The starting design is an antibody Fv that sits across helices and loops of MurR, an HTH-type transcriptional regulator from Lysinibacillus.

Target: MNLLDRMRDQFHSFTEKEQVIASYIIQRTSIQNENITVLAKELNTSPATITRFCKKVGCKSFIEMKMELERGAAIHKSLNNQRT

Starting design: VH: EVQLQESGPSLVKPSQTLSLTCSVTGDSVTNNPWSWIRKFPGNKLEYMGYITRSGKTYYHPSLKSRISITRDTSKNQHYLQLSSVTTEDTATYYCANVFRDYWGEGTLVTVSA VL: DIVLTQSPATLSVTPGDSVSLSCRASQSVDSELHWYQQKSHESPRLLIKYASTLQSGIPSRFSGSGSGTDFTLSINSVETEDFGMYFCQQDYRLPFTFGGGTKLEIK

Predicted structure:
């Protein structure tokens, strides 16, 4: 189960702030080019809160979460190409 | 395919307000945070501030009393205003999204009496 | 403010040489350190993101390493197109800052 699926499965157990962060990530094609400080400003929260959310979903950091999301996207793209 | 182009005056007198426009093509101005960066004579780069996708701003503390970054979604543009300029504000001004490596060509603004 | 100190200020080399450019941060930026190239009359161009991730379209002779406070940009076998300015940039903590640059020039 990839990271996005874990976020969707846990969504209703997240706090209101965690749901804002999760919703942003789920609705984006990629967050590879997001900066944690700019994202915190966008979401009216702090970098520390985003880091805690990353750890809650099993990542050590925001950078690691970006890498895991990008890896999952690459795997999904590869599987779709094989079916076509 | 995203393109950024700065426009505005190349010469501004001290005490006036510097106003620059960044025109965005190939994407909506609301799809990315946008920054203004300037390069002084002698190759020093300064990150001036940004506007987020929802319109929230950050300004470098040394500029906070003089800077405004805004946007117009209908024109697909974002703007820099820097008030009370001095000769120390002479620089090449870039609009950019450094996180996606989108940079305008830059525009030299000289502040001189 | 996090100060990024680049050294040397100028590096004179012959094409074919291999070189290393240093960027040292005044406090940890973890891996939020990026490298740009800027040639005369051009906008900056991103070479390396997150200390070591080579960007699409950048030749493989470029590489980056480091974390925390000490970072290195390496160019294996410099080509004539590589001459210009190189800047490091951190986006770990506001205000975001750039290093003072290293000029890579022909000997």
């Amino acid at each position: 189960m990839n990271l996005l699926d874990r976020m969707r499965d846990q969504f209703h157990s997240f706090t209101e702030k965690e749901q804002v962060i999760a919703s942003y990530i789920i609705q984006r094609t990629s967050i590879q080019n997001e900066n944690i400080t700019v994202l915190a400003k966008e979401l009216n929260t702090s970098p520390a809160t985003i880091t805690r959310f990353c750890k809650k979903v099993g990542c050590k950091s925001f950078i690691e979460m970006k890498m895991e999301l990008e890896r999952g996207a690459a795997i999904h793209k590869s599987l779709n190409n094989q079916r076509t | 395919e995203v393109q950024l182009q700065e426009s505005g005056p190349s010469l501004v007198k001290p005490s006036q307000t510097l106003s620059l426009t960044c025109s965005v093509t190939g994407d909506s101005v609301t799809n990315n945070p946008w920054s203004w960066i300037r390069k002084f004579p002698g190759n020093k780069l300064e990150y001036m501030g940004y506007i987020t996708r929802s319109g929230k701003t950050y300004y470098h503390p040394s500029l906070k009393s003089r800077i405004s970054i805004t946007r117009d979604t209908s024109k697909n543009q974002h703007y820099l205003q820097l008030s009370s300029v001095t000769t120390e504000d002479t620089a090449t001004y870039y609009c950019a999204n450094v996180f996606r490596d989108y940079w305008g060509e830059g525009t030299l603004v000289t502040v001189s009496a | 403010d996090i100060v990024l100190t680049q050294s040397p200020a100028t590096l004179s080399v012959t094409p074919g040489d291999s070189v290393s450019l240093s960027c040292r941060a005044s406090q940890s930026v973890d891996s939020e350190l990026h490298w740009y190239q800027q040639k005369s009359h051009e906008s900056p161009r991103l070479l390396i993101k997150y200390a070591s991730t080579l960007q699409s379209g950048i030749p493989s002779r470029f590489s980056g390493s480091g974390s925390g406070t000490d970072f290195t940009l390496s160019i294996n076998s410099v080509e004539t197109e590589d001459f210009g300015m190189y800047f490091c940039q951190q986006d770990y903590r506001l205000p975001f800052t750039f290093g003072g640059g290293t000029k890579l020039e022909i000997k």

Numbering runs sequentially along each chain. Heavy-chain CDR-H2 lies against target K41 and E42, while CDR-H3 and light-chain CDR-L3 meet the stretch from target N33 to V38. Each mutant is compared with the parent, the best design so far. All structures and effects here come from computation, and none has been checked by experiment.

## Mutant 1

What do heavy-chain F99E and light-chain F96M do together?

Prediction: Computed binding goes down. In CDR-H3, F99 packs against target N33, N35 and V38, whereas glutamate misses V38. In CDR-L3, methionine only grazes target T37 and V38, which the F96 ring covers. Uncovering hydrophobic V38 from both sides may be the cost.

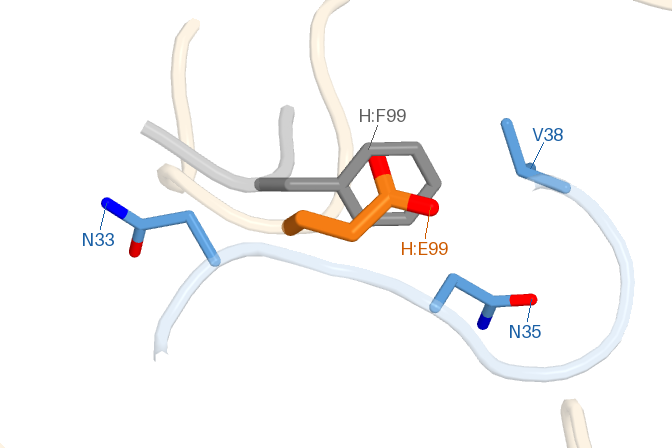
Heavy-chain F99E beside target N33, N35 and V38, with the old side chain gray, the new one orange and target residues blue. In every panel, a dashed line is a polar contact in that particular model; the discussion ignores those that don't recur across predictions.

## Mutant 2

How does heavy-chain T57V/F99L fare?

Prediction: Predicted affinity is lower. Valine keeps the CDR-H2 hydrogen bond to target K41, which uses the binder's backbone. Leucine still meets target N33 and N35 but falls short of V38, the likelier source of the loss.

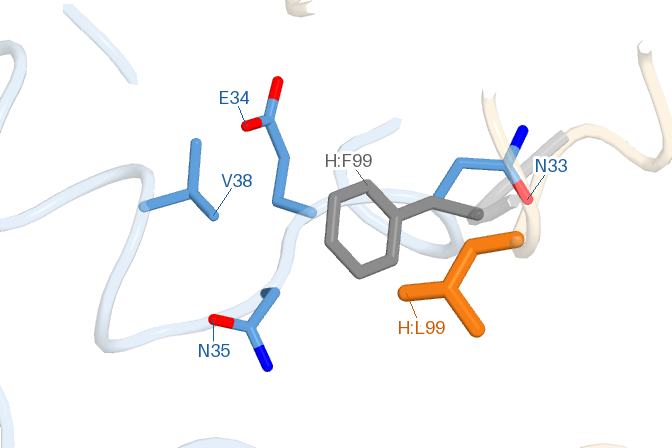
Heavy-chain F99L with target N33, E34, N35 and V38.

## Mutant 3

What follows from heavy-chain Y50L/S54Y with light-chain D91L/F96K?

Prediction: Predicted binding is much weaker, and no reliable pose emerges. The changes remove aromatic rings from target V38, along with the side chains that hydrogen-bond to target E42 (heavy-chain S54) and N35 (light-chain D91). Their separate effects are unknown.

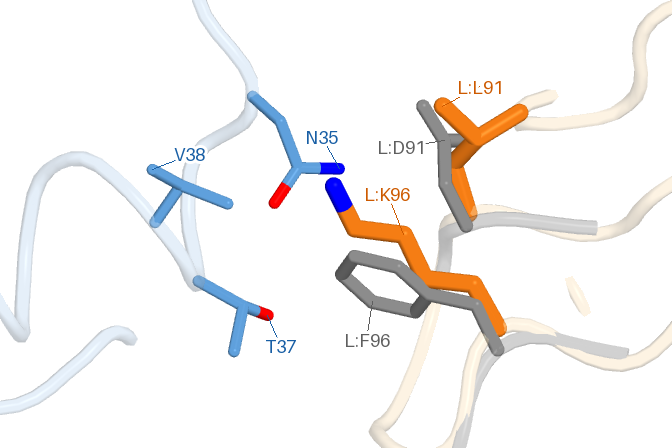
Light-chain D91L/F96K laid onto the parent's pose, with target N35, T37 and V38.

## Mutant 4

What about heavy-chain Y58W/V98T/R100T with light-chain L94D?

Prediction: This mutant is superior by the score and becomes the parent. Heavy-chain W58 and T98 newly brush target K41 and V38, respectively. T100 gives up arginine's contact with target N33 and its nearness to positively charged R28. Light-chain D94 loosens against target T37, but neighboring Y92 gains a backbone hydrogen bond to T37, and R93 packs against target P47. Heavy-chain F99 loses target N35 and V38. No single change can take the credit.

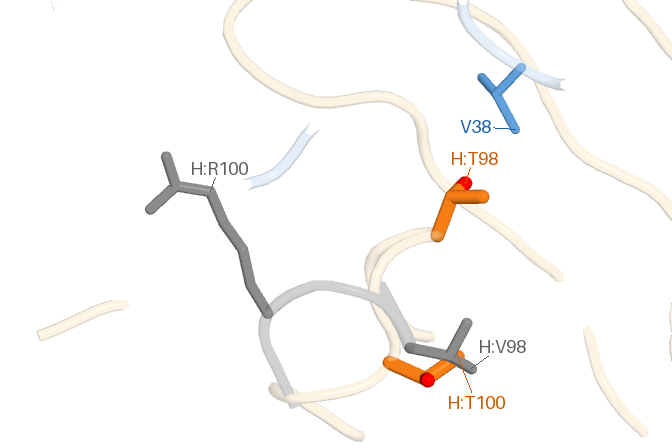
Heavy-chain V98T/R100T near target V38, with the old binder laid onto the new pose.

## Mutant 5

What happens with heavy-chain Y50D alone?

Prediction: The change is predicted to destabilize the complex severely, leaving the pose uncertain. The CDR-H2 tyrosine packs against target V38 and K41. Aspartate might seem a partner for lysine, but it probably cannot replace the ring's broad surface.

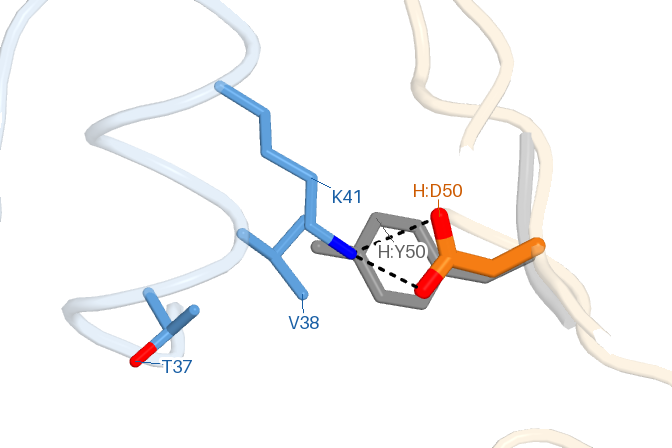
Heavy-chain Y50D with target T37, V38 and K41.

## Mutant 6

How does heavy-chain R53Y compare?

Prediction: Computed binding goes down sharply. Although this CDR-H2 arginine lies near the like charge of target R28, it hydrogen-bonds to target Y24 and forms a salt bridge with E34. Tyrosine packs against all three and hydrogen-bonds to E34, but the lost charge and Y24 bond appear to matter more.

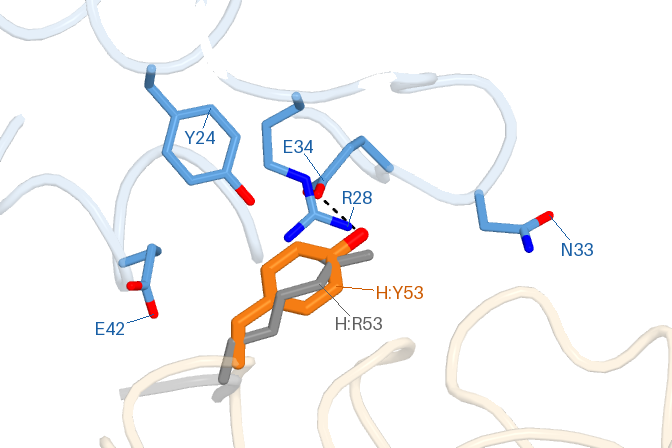
Heavy-chain R53Y among target Y24, R28, E34 and E42.

## Mutant 7

What comes of heavy-chain S54Y with light-chain D91Y?

Prediction: Predicted binding is weaker. Heavy-chain Y54 packs against target Y24 and E42, and light-chain Y91 against N35. Both keep their backbone hydrogen bonds but lose the side-chain ones, to E42 and N35 respectively. Bulk seems a poor substitute for short, well-placed polar groups.

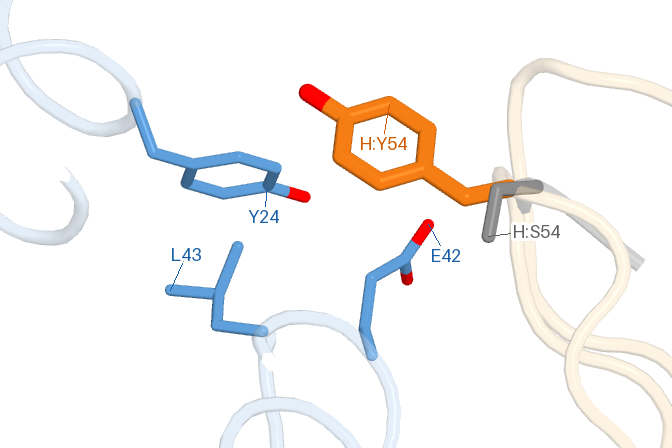
Heavy-chain S54Y with target Y24, E42 and L43.

## Mutant 8

What does heavy-chain N32F do?

Prediction: Predicted affinity is higher, and the change is carried forward. The CDR-H1 asparagine only grazes target N33, and phenylalanine has no consistent target contact, so direct contacts do not explain the gain. The ring may instead help position CDR-H3: heavy-chain F99 regains target N35 and V38, and T100 now packs against N33.

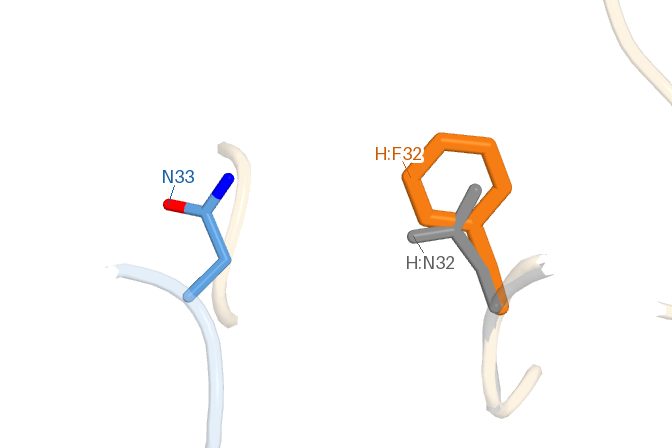
Heavy-chain N32F near target N33.

## Mutant 9

How does heavy-chain K56G/D101S fare?

Prediction: It is far inferior by the score. K56 packs against target K41 and hydrogen-bonds to the E42 backbone, and glycine does neither. Heavy-chain T52 also loses its hydrogen bond to E42, although R53 gains a salt bridge there. Position 101 stays clear of the target, making K56G the likelier cause, though an effect on CDR-H3 shape is possible.

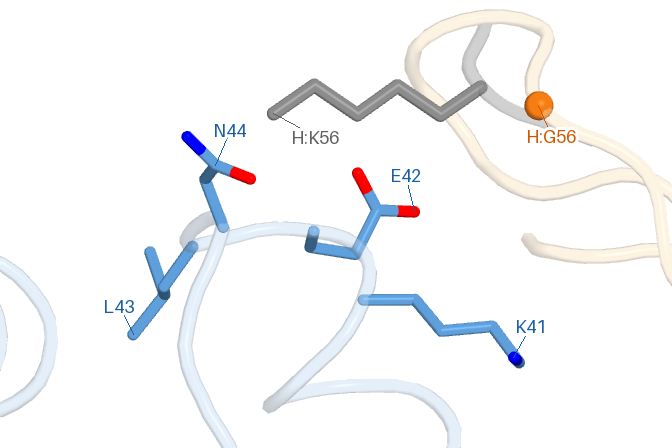
Heavy-chain K56G with target K41, E42, L43 and N44.

## Mutant 10

And heavy-chain K56G/F99K?

Prediction: Predicted affinity is far lower, with no dependable pose. Besides removing the K56 side chain, this replaces the ring against target N35 and V38 with a positive charge. Either change could be responsible.

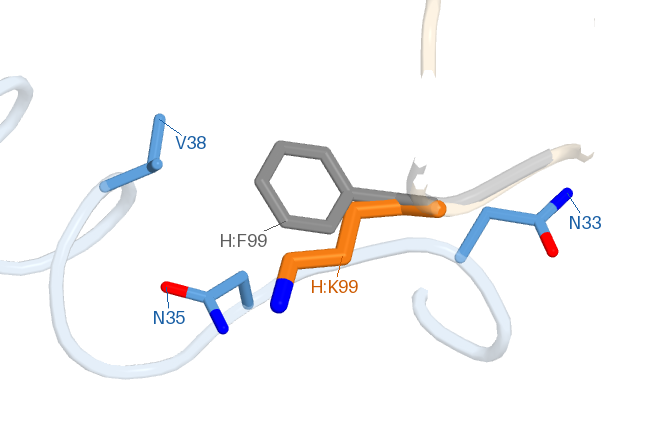
Heavy-chain F99K laid onto the parent's pose, with target N33, N35 and V38.

## Mutant 11

What is the effect of heavy-chain F99L/T100R?

Prediction: The pair is predicted to destabilize the complex. Leucine touches target N33 and N35 but again misses V38. Arginine keeps the N33 contact while approaching positively charged target R28. Contacts gained elsewhere, including a hydrogen bond from light-chain K49 to target N33, apparently do not compensate.

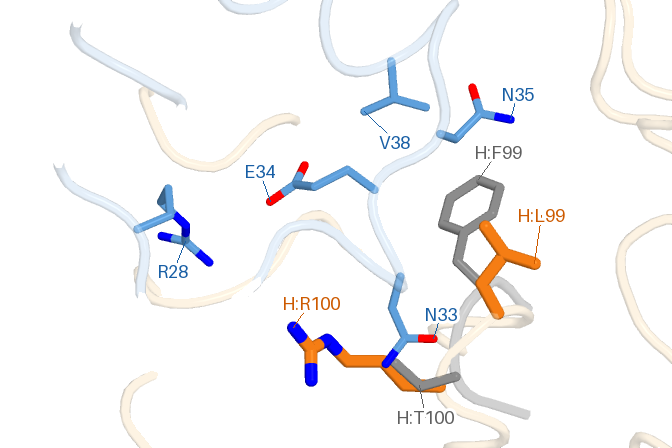
Heavy-chain F99L/T100R with target R28, N33, N35 and V38.

## Mutant 12

Where does heavy-chain P33Q/T100I lead?

Prediction: Computed binding goes down steeply, and the pose cannot be placed with confidence. P33 rests against target V38, and T100 against target N33. Replacing the compact, rigid proline may disturb both V38 packing and CDR-H1 shape, though isoleucine could contribute.

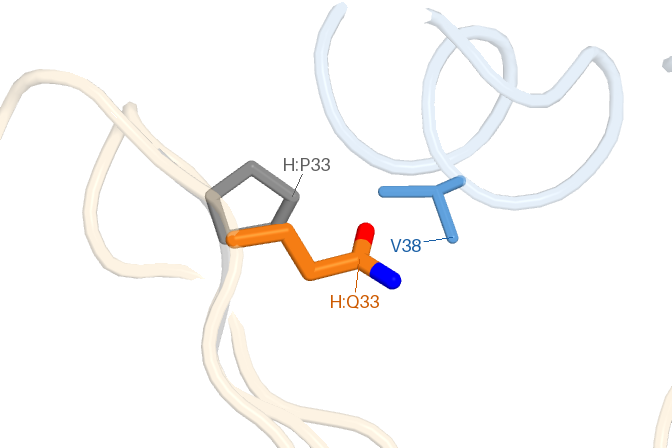
Heavy-chain P33Q laid onto the parent's pose, beside target V38.

## Mutant 13

What does heavy-chain Y50T do on its own?

Prediction: Predicted binding is far weaker, again without a trustworthy pose. Threonine keeps a hydroxyl but is probably too short to span target V38 and K41. Since it is uncharged, the lost ring may explain the Y50D result too.

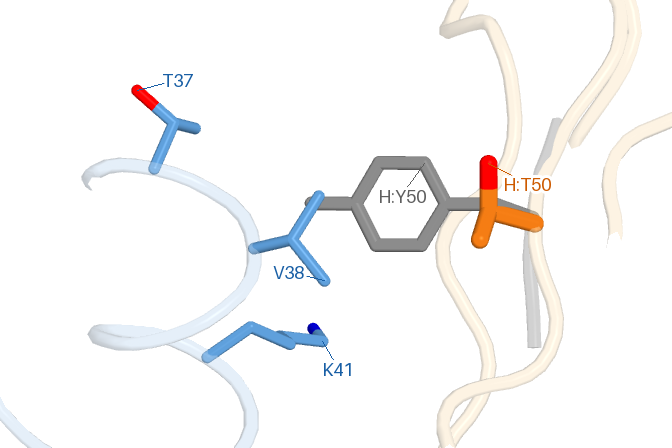
Heavy-chain Y50T laid onto the parent's pose, with target T37, V38 and K41.

## Mutant 14

How does heavy-chain F99E fare with light-chain E32Y?

Prediction: Computed binding goes up, making this the new parent. E99 gives up target V38 but packs along N33, E34 and N35 and forms a salt bridge with K66. In CDR-L1, tyrosine reaches target I36 as well as I63, a hydrophobic patch better suited to a ring than to glutamate. Heavy-chain N31, F32 and P33 also gain contacts with target N33.

Mutant 1 carries F99E too, but lacks that salt bridge and the light-chain F96 ring. Glutamate's value may therefore depend on its surroundings, or E32Y may supply the gain.

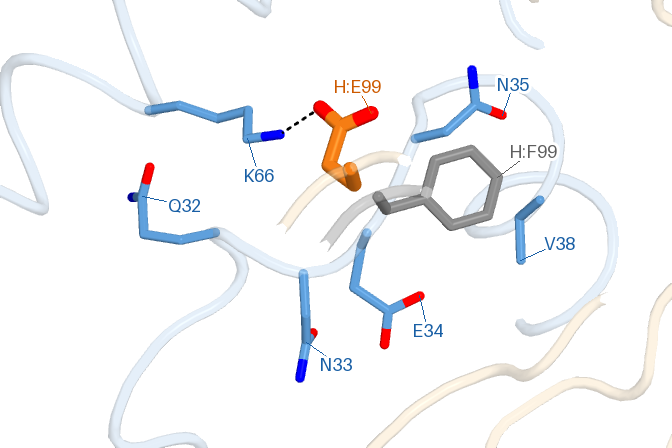
Heavy-chain F99E with target N33, E34, N35, V38 and K66.

## Mutant 15

What results from heavy-chain F32Q/Y50N/T100A with light-chain Y50M?

Prediction: Predicted affinity is much lower, and the pose moves. Heavy-chain N50 loses target K41 and only skims V38. Q32 keeps its contact with target N33, but A100 does not. In CDR-L2, methionine loses tyrosine's hydrogen bond to target K66 and most of its packing against I63. Earlier mutants make heavy-chain Y50N a suspect, without clearing the others.

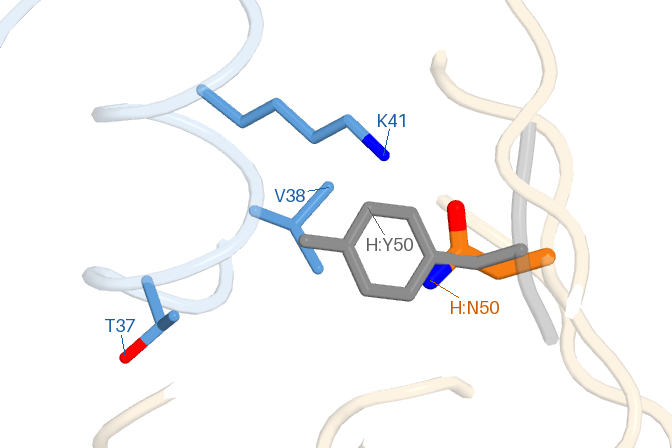
Heavy-chain Y50N with target T37, V38 and K41.

## Mutant 16

What does heavy-chain T100R do alone?

Prediction: Computed binding stays about level, and the parent is kept. Both residues pack against target N33, and arginine adds a hydrogen bond to no evident benefit. This cautions against crediting R100T for the gain in mutant 4.

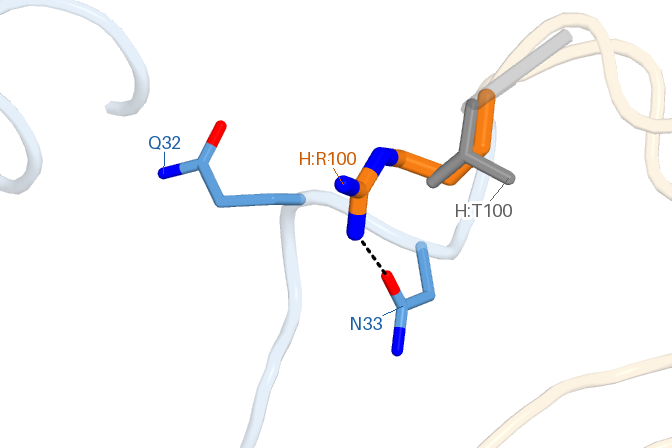
Heavy-chain T100R beside target Q32 and N33.

## The final design

The best design is mutant 14, carrying heavy-chain N32F/Y58W/V98T/F99E/R100T and light-chain E32Y/L94D. Its interface is confidently modelled, and its predicted binding is far stronger than the starting design's.

Final design: VH: EVQLQESGPSLVKPSQTLSLTCSVTGDSVTNFPWSWIRKFPGNKLEYMGYITRSGKTWYHPSLKSRISITRDTSKNQHYLQLSSVTTEDTATYYCANTETDYWGEGTLVTVSA VL: DIVLTQSPATLSVTPGDSVSLSCRASQSVDSYLHWYQQKSHESPRLLIKYASTLQSGIPSRFSGSGSGTDFTLSINSVETEDFGMYFCQQDYRDPFTFGGGTKLEIK

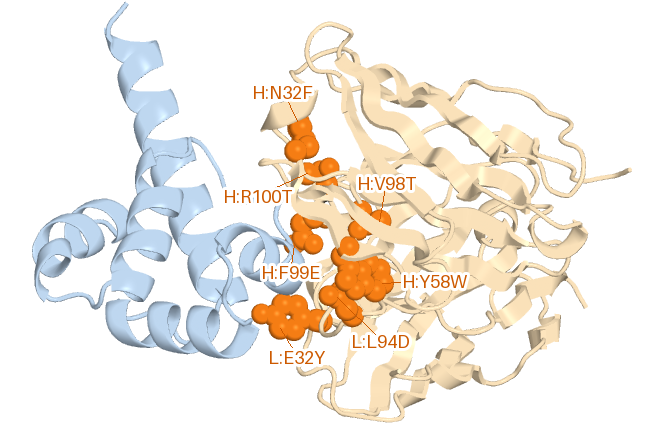
The final complex, with the target pale blue, the binder pale orange and side chains that differ from the start as orange spheres.

The predictions favor covering target V38 with rings, most clearly heavy-chain Y50, supported by heavy-chain P33 and light-chain F96. Around target Y24, K41 and E42, they favor CDR-H2's polar set: T52, R53, S54 and K56. Target N35 seems to suit short, hydrogen-bonding light-chain D91, and the I36 and I63 patch suits light-chain tyrosines, Y32 reaching both and Y50 meeting I63.

Phenylalanine is preferred to asparagine at heavy-chain 32. Heavy-chain 99 appears to want either a ring on V38 or, in the final setting, a glutamate reaching target K66, while position 100 accepts threonine or arginine. The predictions argue against small side chains at heavy-chain 50 and tyrosine at 53. On evidence from combined changes only, they also discourage glycine at heavy-chain 56, leucine or lysine at 99, and bulky replacements for heavy-chain S54 and light-chain D91.